# Fitting an antibody to NblA

Here is our target, the phycobilisome degradation protein NblA from Oscillatoriales: MEIQGDRLSTEQLVERILLSGEVSRIDREQLKLALLNDSITEKELVLIEQVLDRVRKGLLNIVDKNSI

And here is the starting antibody Fv, with its heavy and light variable domains: VH: EVQLLESGGGLVQPGGSLRLSCAASGFTLEDYDVSWVRQAPGKGLEWVSAISWVLDMSYYADSVKGRFTISRDNSKNTLYLQMNSLRAEDTAVYYCARGGDPYHWEIGLWGRGTLVTVSS VL: QSVLTQPPSVSAAPGQKVTISCSGSSSNFGGYDVSWYQQLPGTAPKLLIYDDNKRPSGIPDRFSGSKSGTSATLGITGLQTGDEADYYCGTWGTIRQPLVFGGGTKLTVL

In silico complex, binder last:
């Protein structure tokens, strides 16, 4: 069953991460897929950079880090 | 003790290939941003490539895109740089580098470096 | 591309004070922190300053950093002959702009 194939827009994904304050392994995989998309927009890049900046500053909780 | 140890440098002809290794000890490499930074003889520091642990994505300086490949083997706690189509301007000491702590980008830990010489 | 500009060299006598500048663009410094690295002769670099003005454990307070606008400054007081080294500023780039270093400044202690 492939129900987990639900694709959030980059904007929806980033918004959920920022509201929850948490970044799961699934979130990180979805962000990665967005960055690998040849059609990624400048707006989407800025949104992803906001998440990464907060991670680098310790302002987001990384859950499921490396399966631990 | 926390350290990084590079190996695999040497003399190679233009157009050749070389694979650098960086063995990490005292910490789990997978938990950090890790980079290769190079320094040509008598020159400054130049960032070459990195793996971001958060997204497990590889990044490259424009000067090496398409020629170099960064990778990590978590079972061996080792970072690699596969260098293909080498040019004279790739001659440098190559440093393995790790972020200061798991969430910070600044380079807090440097290896001793390994010399790569690309010469006819 | 993003270029951080440093003076090629500075010098001062033992016990004196020196500053080393690092100039960037608004795209580099407007959103990202500056770090400083010391490279003693024949050795690997080491981190002196991160997050513009913070010192890692083990770095004495005679090393200081600041950033304003598109300029960053490393300050070194009470110069010692062992401070003779190359000093590099660095900043984090974005996904589209890789991590960059300044060209380096050679400090001579006379």
């Amino acid at each position: 069953m492939e129900i987990q194939g639900d694709r959030l827009s980059t904007e929806q994904l980033v918004e959920r991460i920022l509201l929850s304050g948490e970044v799961s392994r699934i979130d990180r995989e979805q962000l990665k897929l967005a960055l690998l998309n040849d059609s990624i927009t400048e707006k989407e890049l800025v949104l992803i950079e906001q998440v990464l900046d907060r991670v680098r500053k310790g302002l987001l909780n990384i859950v499921d880090k490396n399966s631990i | 003790e926390v350290q990084l140890l590079e190996s695999g440098g040497g003399l190679v002809q233009p157009g050749g290939s070389l694979r650098l290794s960086c063995a990490a000890s005292g910490f789990t490499l997978e938990d950090y941003d890790v980079s290769w930074v190079r320094q040509a003889p008598g020159k400054g520091l130049e960032w070459v490539s990195a793996i971001s642990w958060v997204l497990d994505m590889s990044y490259y300086a424009d000067s090496v895109k398409g020629r170099f490949t960064i990778s990590r083997d978590n079972s061996k706690n080792t970072l690699y740089l596969q260098m293909n189509s080498l040019r004279a301007e790739d001659t440098a000491v190559y440093y393995c580098a790790r972020g200061g702590d798991p969430y910070h980008w600044e380079i807090g830990l440097w290896g001793r470096g390994t010399l790569v010489t690309v010469s006819s | 591309q993003s270029v951080l500009t440093q003076p090629p060299s500075v010098s001062a006598a033992p016990g004196q004070k020196v500053t080393i500048s690092c100039s960037g663009s608004s795209s580099n410094f407007g959103g990202y922190d500056v770090s400083w690295y010391q490279q003693l002769p024949g050795t690997a670099p080491k981190l002196l300053i991160y997050d513009d003005n913070k010192r890692p454990s083990g770095i004495p307070d005679r090393f200081s950093g600041s950033k304003s606008g598109t300029s960053a400054t490393l300050g070194i007081t009470g110069l010692q002959t062992g401070d003779e080294a190359d000093y590099y500023c660095g900043t984090w780039g974005t996904i589209r702009q890789p991590l960059v270093f300044g060209g380096g400044t050679k400090l001579t202690v006379l």

The site is mostly helical. It offers hydrophobic side chains, including L31, L35, L36, V51, L52 and V55, among the charged R28, K32, E49 and R56. V23 and I62 join in from strands. At the start, heavy CDR-H2 lies against R28, K32 and their hydrophobic neighbours, CDR-H3 reaches R56, and light CDR-L3 meets L35, E49, L52 and R56.

We number sequentially along each chain. Antibody residues are labelled heavy or light, and the rest belong to the target. Nobody has measured binding here: every structure and effect comes from a prediction model. Each variant is built on the best so far, the working design, and compared with it.

## 1. Heavy W53→I + light W92→Y

This pair comes out ahead in the prediction and becomes the working design. Heavy W53 rested on I62 and K65, whereas the isoleucine finds no lasting partner. Light position 92 gives up its packing on R56 and only grazes E49.

So where might the gain come from? Look at CDR-H3, where heavy Y103 now meets V55, and heavy H104 lies against R56 and hydrogen-bonds to its backbone. Heavy V54 loses touch with R28, but removing the bulky tryptophans may let the loops settle better overall. We cannot divide the credit between the mutations.

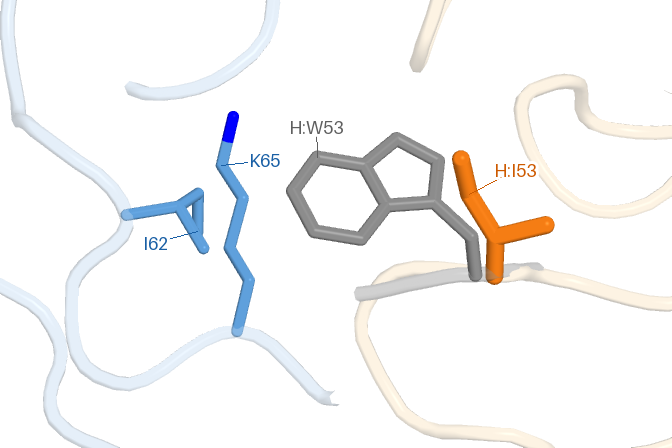
Heavy W53→I beside target I62 and K65, with the old side chain in gray, the new one in orange and target residues in blue. The close-ups each come from a single predicted structure, whose polar contacts are dashed; the text goes by what most predictions agree on, which may be fewer bonds.

## 2. Heavy D56→I

The predicted effect is strongly negative, and we keep the aspartate. The backbone hydrogen bond from this CDR-H2 position to K32 survives, and the isoleucine adds packing against R28 and E29. Next door, heavy L55 trades R28 for L35. That shift may be costly, but the contacts do not really explain so large a drop.

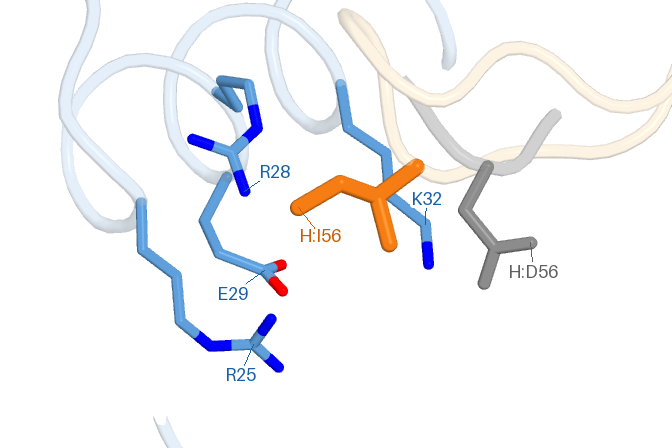
Heavy D56→I with target R25, R28, E29 and K32.

## 3. Light T94→S

With serine, the antibody is predicted to bind better, so we carry it forward. Either residue at this CDR-L3 position just brushes E49. The differences appear nearby: light I95 reaches L45, light R96 forms a salt bridge with E42, and heavy W105 meets L52. Perhaps removing the threonine's branch lets the loop sit more comfortably.

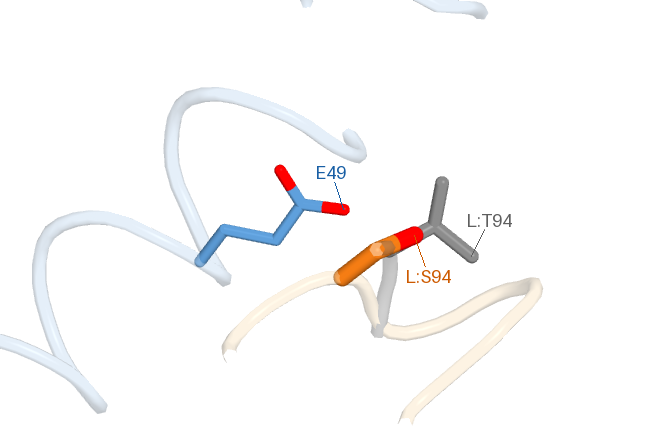
Light T94→S with target E49.

## 4. Heavy V54→F

Phenylalanine comes out ahead in the prediction and joins the working design. By this stage the valine has regained its backbone hydrogen bond to R28 and packs against L52. The phenylalanine keeps both interactions and extends to V23, V51, V55, I62 and the side chain of R28.

Notice that these partners are mostly hydrophobic and come from both helix and strand. A large nonpolar ring plausibly fills a pocket that valine leaves partly empty.

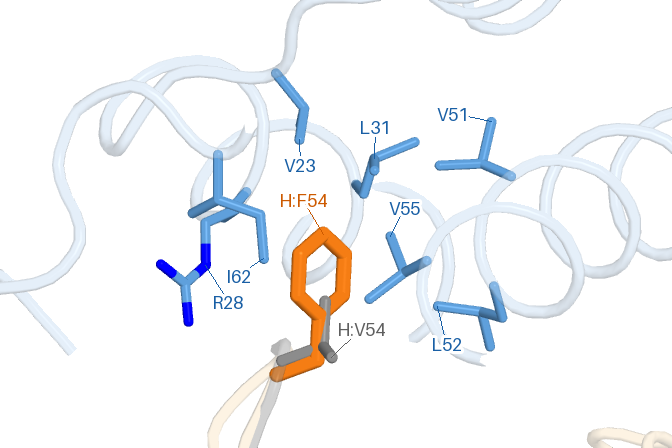
Heavy V54→F among target V23, R28, L31, V51, L52, V55 and I62.

## 5. Light L99→I

The prediction is essentially unchanged, and leucine stays. Neither isomer makes lasting contact with the target from this part of CDR-L3, so moving a methyl group probably matters little.

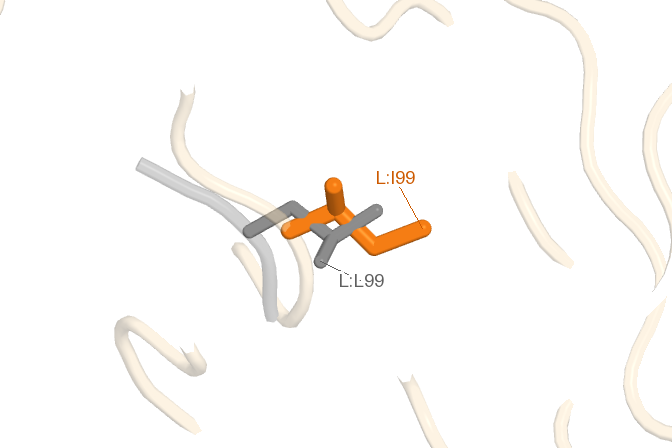
Light L99→I, with no target residue near enough to draw.

## 6. Light R96→K

This variant comes out level, so we retain arginine. In the current model the arginine merely skims L45, and its earlier bridge to E42 is absent. Lysine makes that bridge and packs against L45. The charge pairing looks attractive, but an exposed salt bridge competes with water, which may be why it earns nothing.

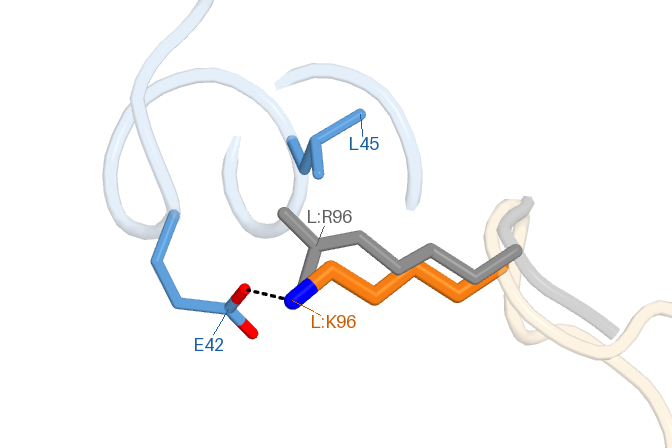
Light R96→K with target E42 and L45.

## 7. Heavy D56→V

The predicted effect is neutral, and aspartate remains. Here the aspartate has both a backbone hydrogen bond and a salt bridge to K32. Valine keeps the hydrogen bond, loses the bridge and touches I68.

Recall how badly isoleucine fared. Since valine is also uncharged and branched, neither property alone accounts for that result. The extra carbon might matter, or the intervening changes to the working design.

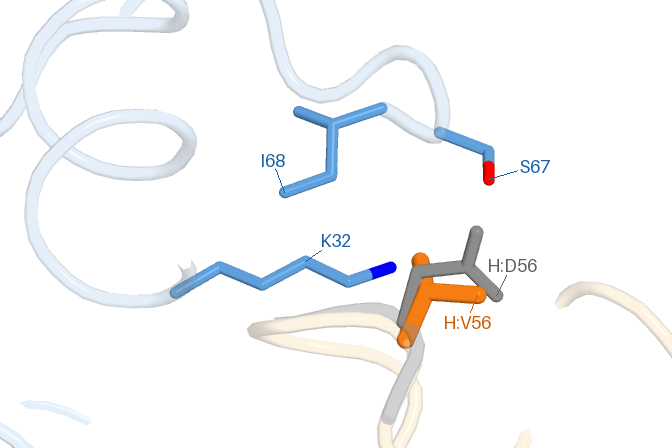
Heavy D56→V with target K32, S67 and I68.

## 8. Light S94→G

Glycine makes no real difference to the prediction, and we stay with serine. Both have only a glancing contact with E49. The hydroxyl therefore seems dispensable, which fits the idea that serine's advantage over threonine comes from being smaller.

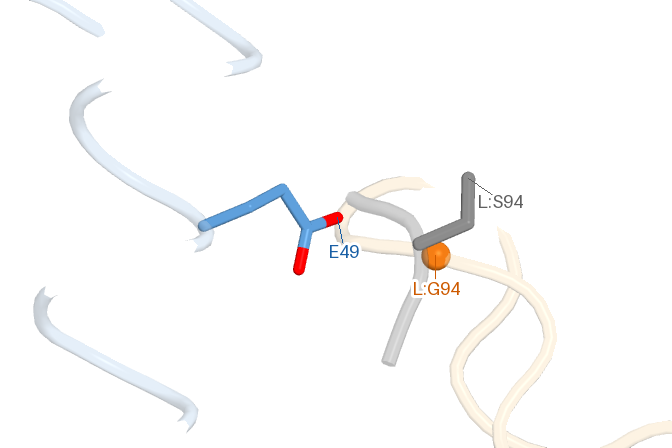
Light S94→G with target E49.

## 9. Heavy M57→L

We get a tie in the prediction, so methionine stays for now. Both side chains lie across K32, L35 and L36. The two leucines and the hydrocarbon stem of the lysine make a greasy surface that apparently accepts either shape.

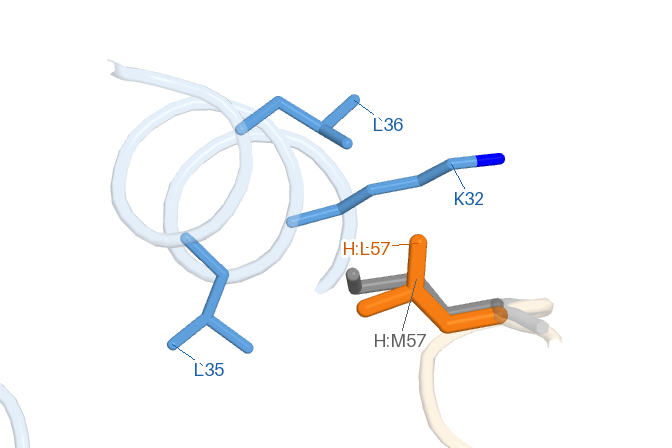
Heavy M57→L against target K32, L35 and L36.

## 10. Heavy F54→Y + heavy M57→L + light Y92→F

This combination falls far behind in the prediction and is set aside. Heavy Y54 still touches R28, L52 and V55, but loses V23, V51, I62 and the backbone hydrogen bond to R28. Its neighbour, heavy L55, comes away from R28 and L31. Heavy L57 keeps the methionine's partners, while light F92 gains packing on E49.

The leucine was harmless alone. My leading suspect is the tyrosine's hydroxyl, which would be expensive to bury in a nonpolar pocket, although this variant does not isolate it.

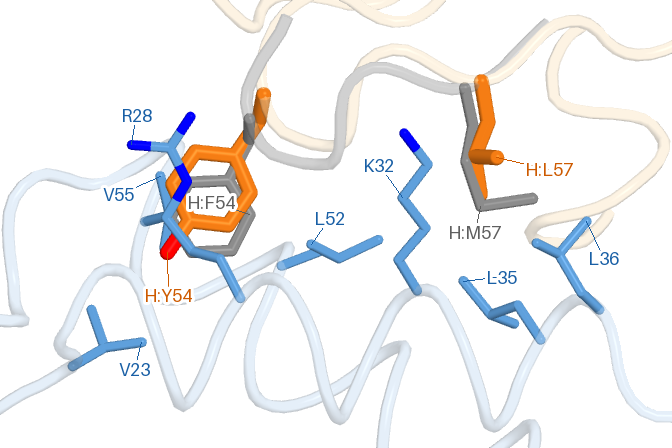
Heavy F54→Y and heavy M57→L with target V23, R28, K32, L35, L36, L52 and V55.

## 11. Light R96→Y

The variant is predicted to bind about as well as the working design, which we keep. Where arginine skims L45, tyrosine packs against it and hydrogen-bonds to the backbone of L35. Meanwhile, light D33 loses a salt bridge to R56. These changes may cancel, or the position may simply be permissive, as the lysine also suggests.

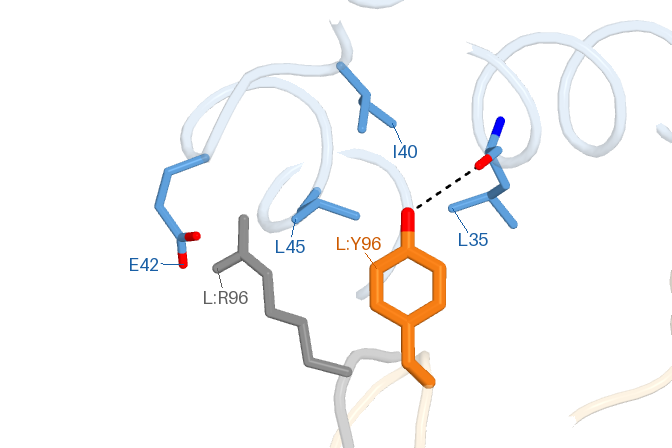
Light R96→Y with target L35, I40, E42 and L45.

## 12. Heavy F54→D + heavy L55→Y

These mutations are predicted to bind much worse, and we drop them. Before the change, heavy F54 fills its pocket and heavy L55 rests on R28, L31 and L52. Afterwards, the model cannot place the antibody reliably, so we have no new contacts to interpret. A carboxylate is a poor chemical match for that pocket, and tyrosine may crowd the adjacent surface. Either or both could be responsible.

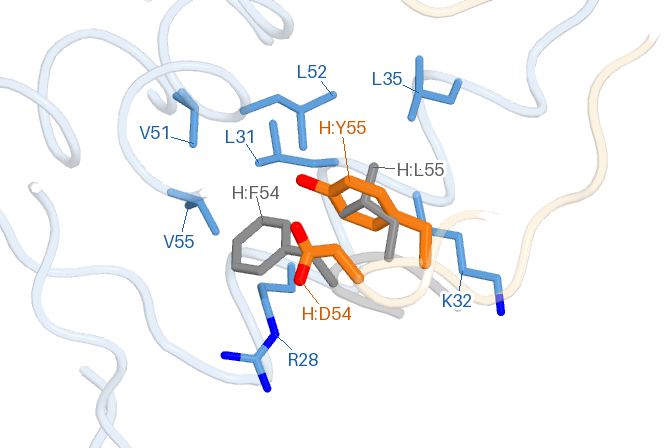
Heavy F54→D and heavy L55→Y with target R28, L31, K32, L35, V51, L52 and V55.

## 13. Heavy H104→S

The prediction hardly moves, and histidine is retained. Serine gives up both the packing on R56 and the hydrogen bond to its backbone, with nothing lasting in their place. Those contacts appeared alongside the gain in our first variant, yet they seem expendable now.

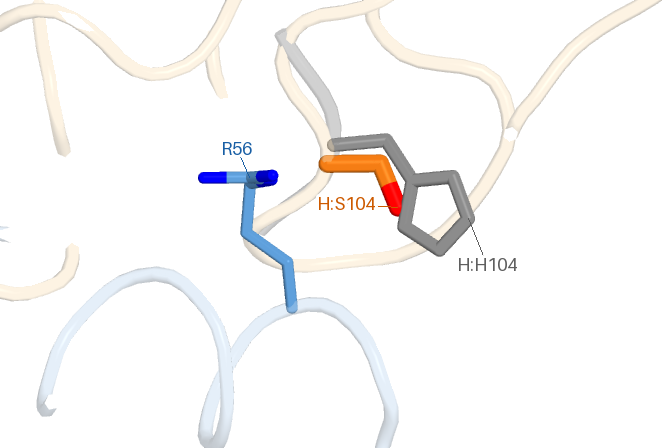
Heavy H104→S with target R56.

## 14. Heavy L55→V + heavy M57→L + light Y32→N

The predicted effect is positive, and all three mutations enter the working design. Heavy position 55 moves from R28, L31 and L52 to K32 and L35, while heavy L57 keeps the familiar K32, L35 and L36. In CDR-L1, light Y32 was hydrogen-bonded to E49, and the asparagine only brushes R56. We also lose the bridge from light D33 to R56 and the contact of light I95 with I48.

The gain thus comes despite lost contacts. A smaller residue beside heavy F54 may relieve crowding, or trimming light Y32 may help. The leucine was neutral alone, but we cannot separate the other two.

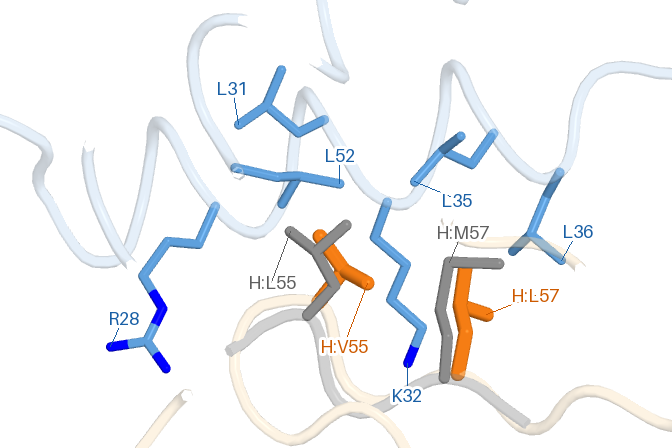
Heavy L55→V and heavy M57→L with target R28, L31, K32, L35, L36 and L52.

## 15. Heavy G99→A + heavy I107→L + light I95→V

This set draws level in the prediction and is not adopted. Neither CDR-H3 position has a lasting target contact, before or after. Light V95 preserves the isoleucine's packing on E49 and L52 and its backbone hydrogen bond to E49. Light Y92 exchanges packing on E49 for a hydrogen bond to R56, while heavy H104 loses its bond to the R56 backbone. The net cost appears negligible.

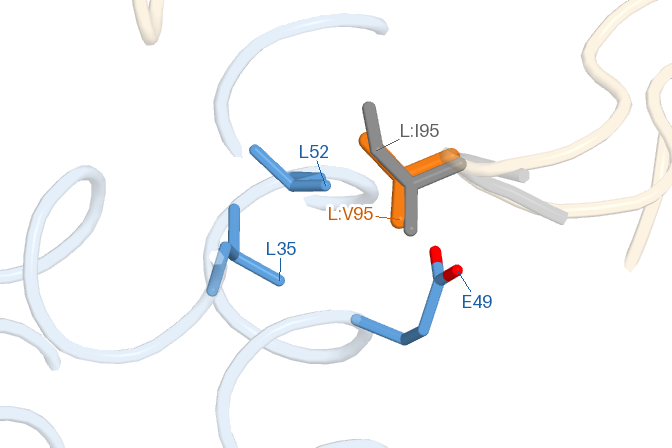
Light I95→V with target L35, E49 and L52.

## What NblA asks of a binder

The best design is variant 14, which carries heavy W53→I + V54→F + L55→V + M57→L and light Y32→N + W92→Y + T94→S. It comes out far ahead of the start in the prediction, with a confidently modelled interface.

Here is its sequence: VH: EVQLLESGGGLVQPGGSLRLSCAASGFTLEDYDVSWVRQAPGKGLEWVSAISIFVDLSYYADSVKGRFTISRDNSKNTLYLQMNSLRAEDTAVYYCARGGDPYHWEIGLWGRGTLVTVSS VL: QSVLTQPPSVSAAPGQKVTISCSGSSSNFGGNDVSWYQQLPGTAPKLLIYDDNKRPSGIPDRFSGSKSGTSATLGITGLQTGDEADYYCGTYGSIRQPLVFGGGTKLTVL

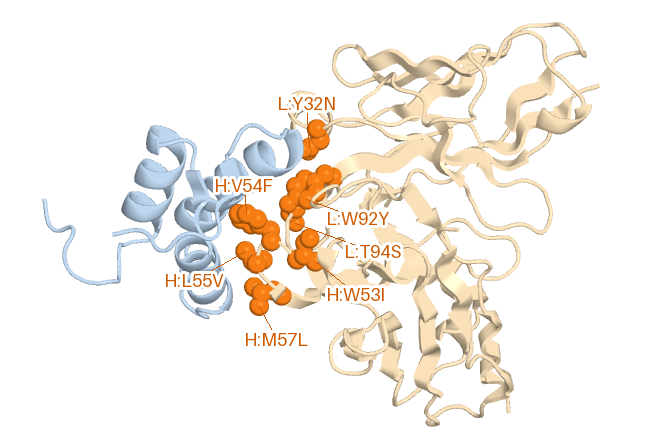
The final complex, with the target in pale blue, the antibody in pale orange and side chains that differ from the start as orange spheres.

Above all, the predictions favor a large nonpolar ring at heavy 54, seated among V23, R28, L31, V51, L52, V55 and I62. Beside it, they favor modest aliphatic residues against K32 and L35: valine at heavy 55, and leucine or methionine at heavy 57, which also reaches L36. Backbone hydrogen bonds tie CDR-H2 to R28 and K32, and heavy Y103 covers V55 and I62.

On the light side, the modelled interface uses a branched hydrophobic residue at light 95 against E49 and L52, with light Y92 between E49 and R56. A small residue is favored at light 94. Light 96 and heavy 104 tolerate quite different side chains, so their polar contacts look like a low priority.

The predictions argue against isoleucine at heavy 56, although valine is tolerated there. They also counsel against polar or charged groups at heavy 54, with the caveat that both such variants carried other mutations.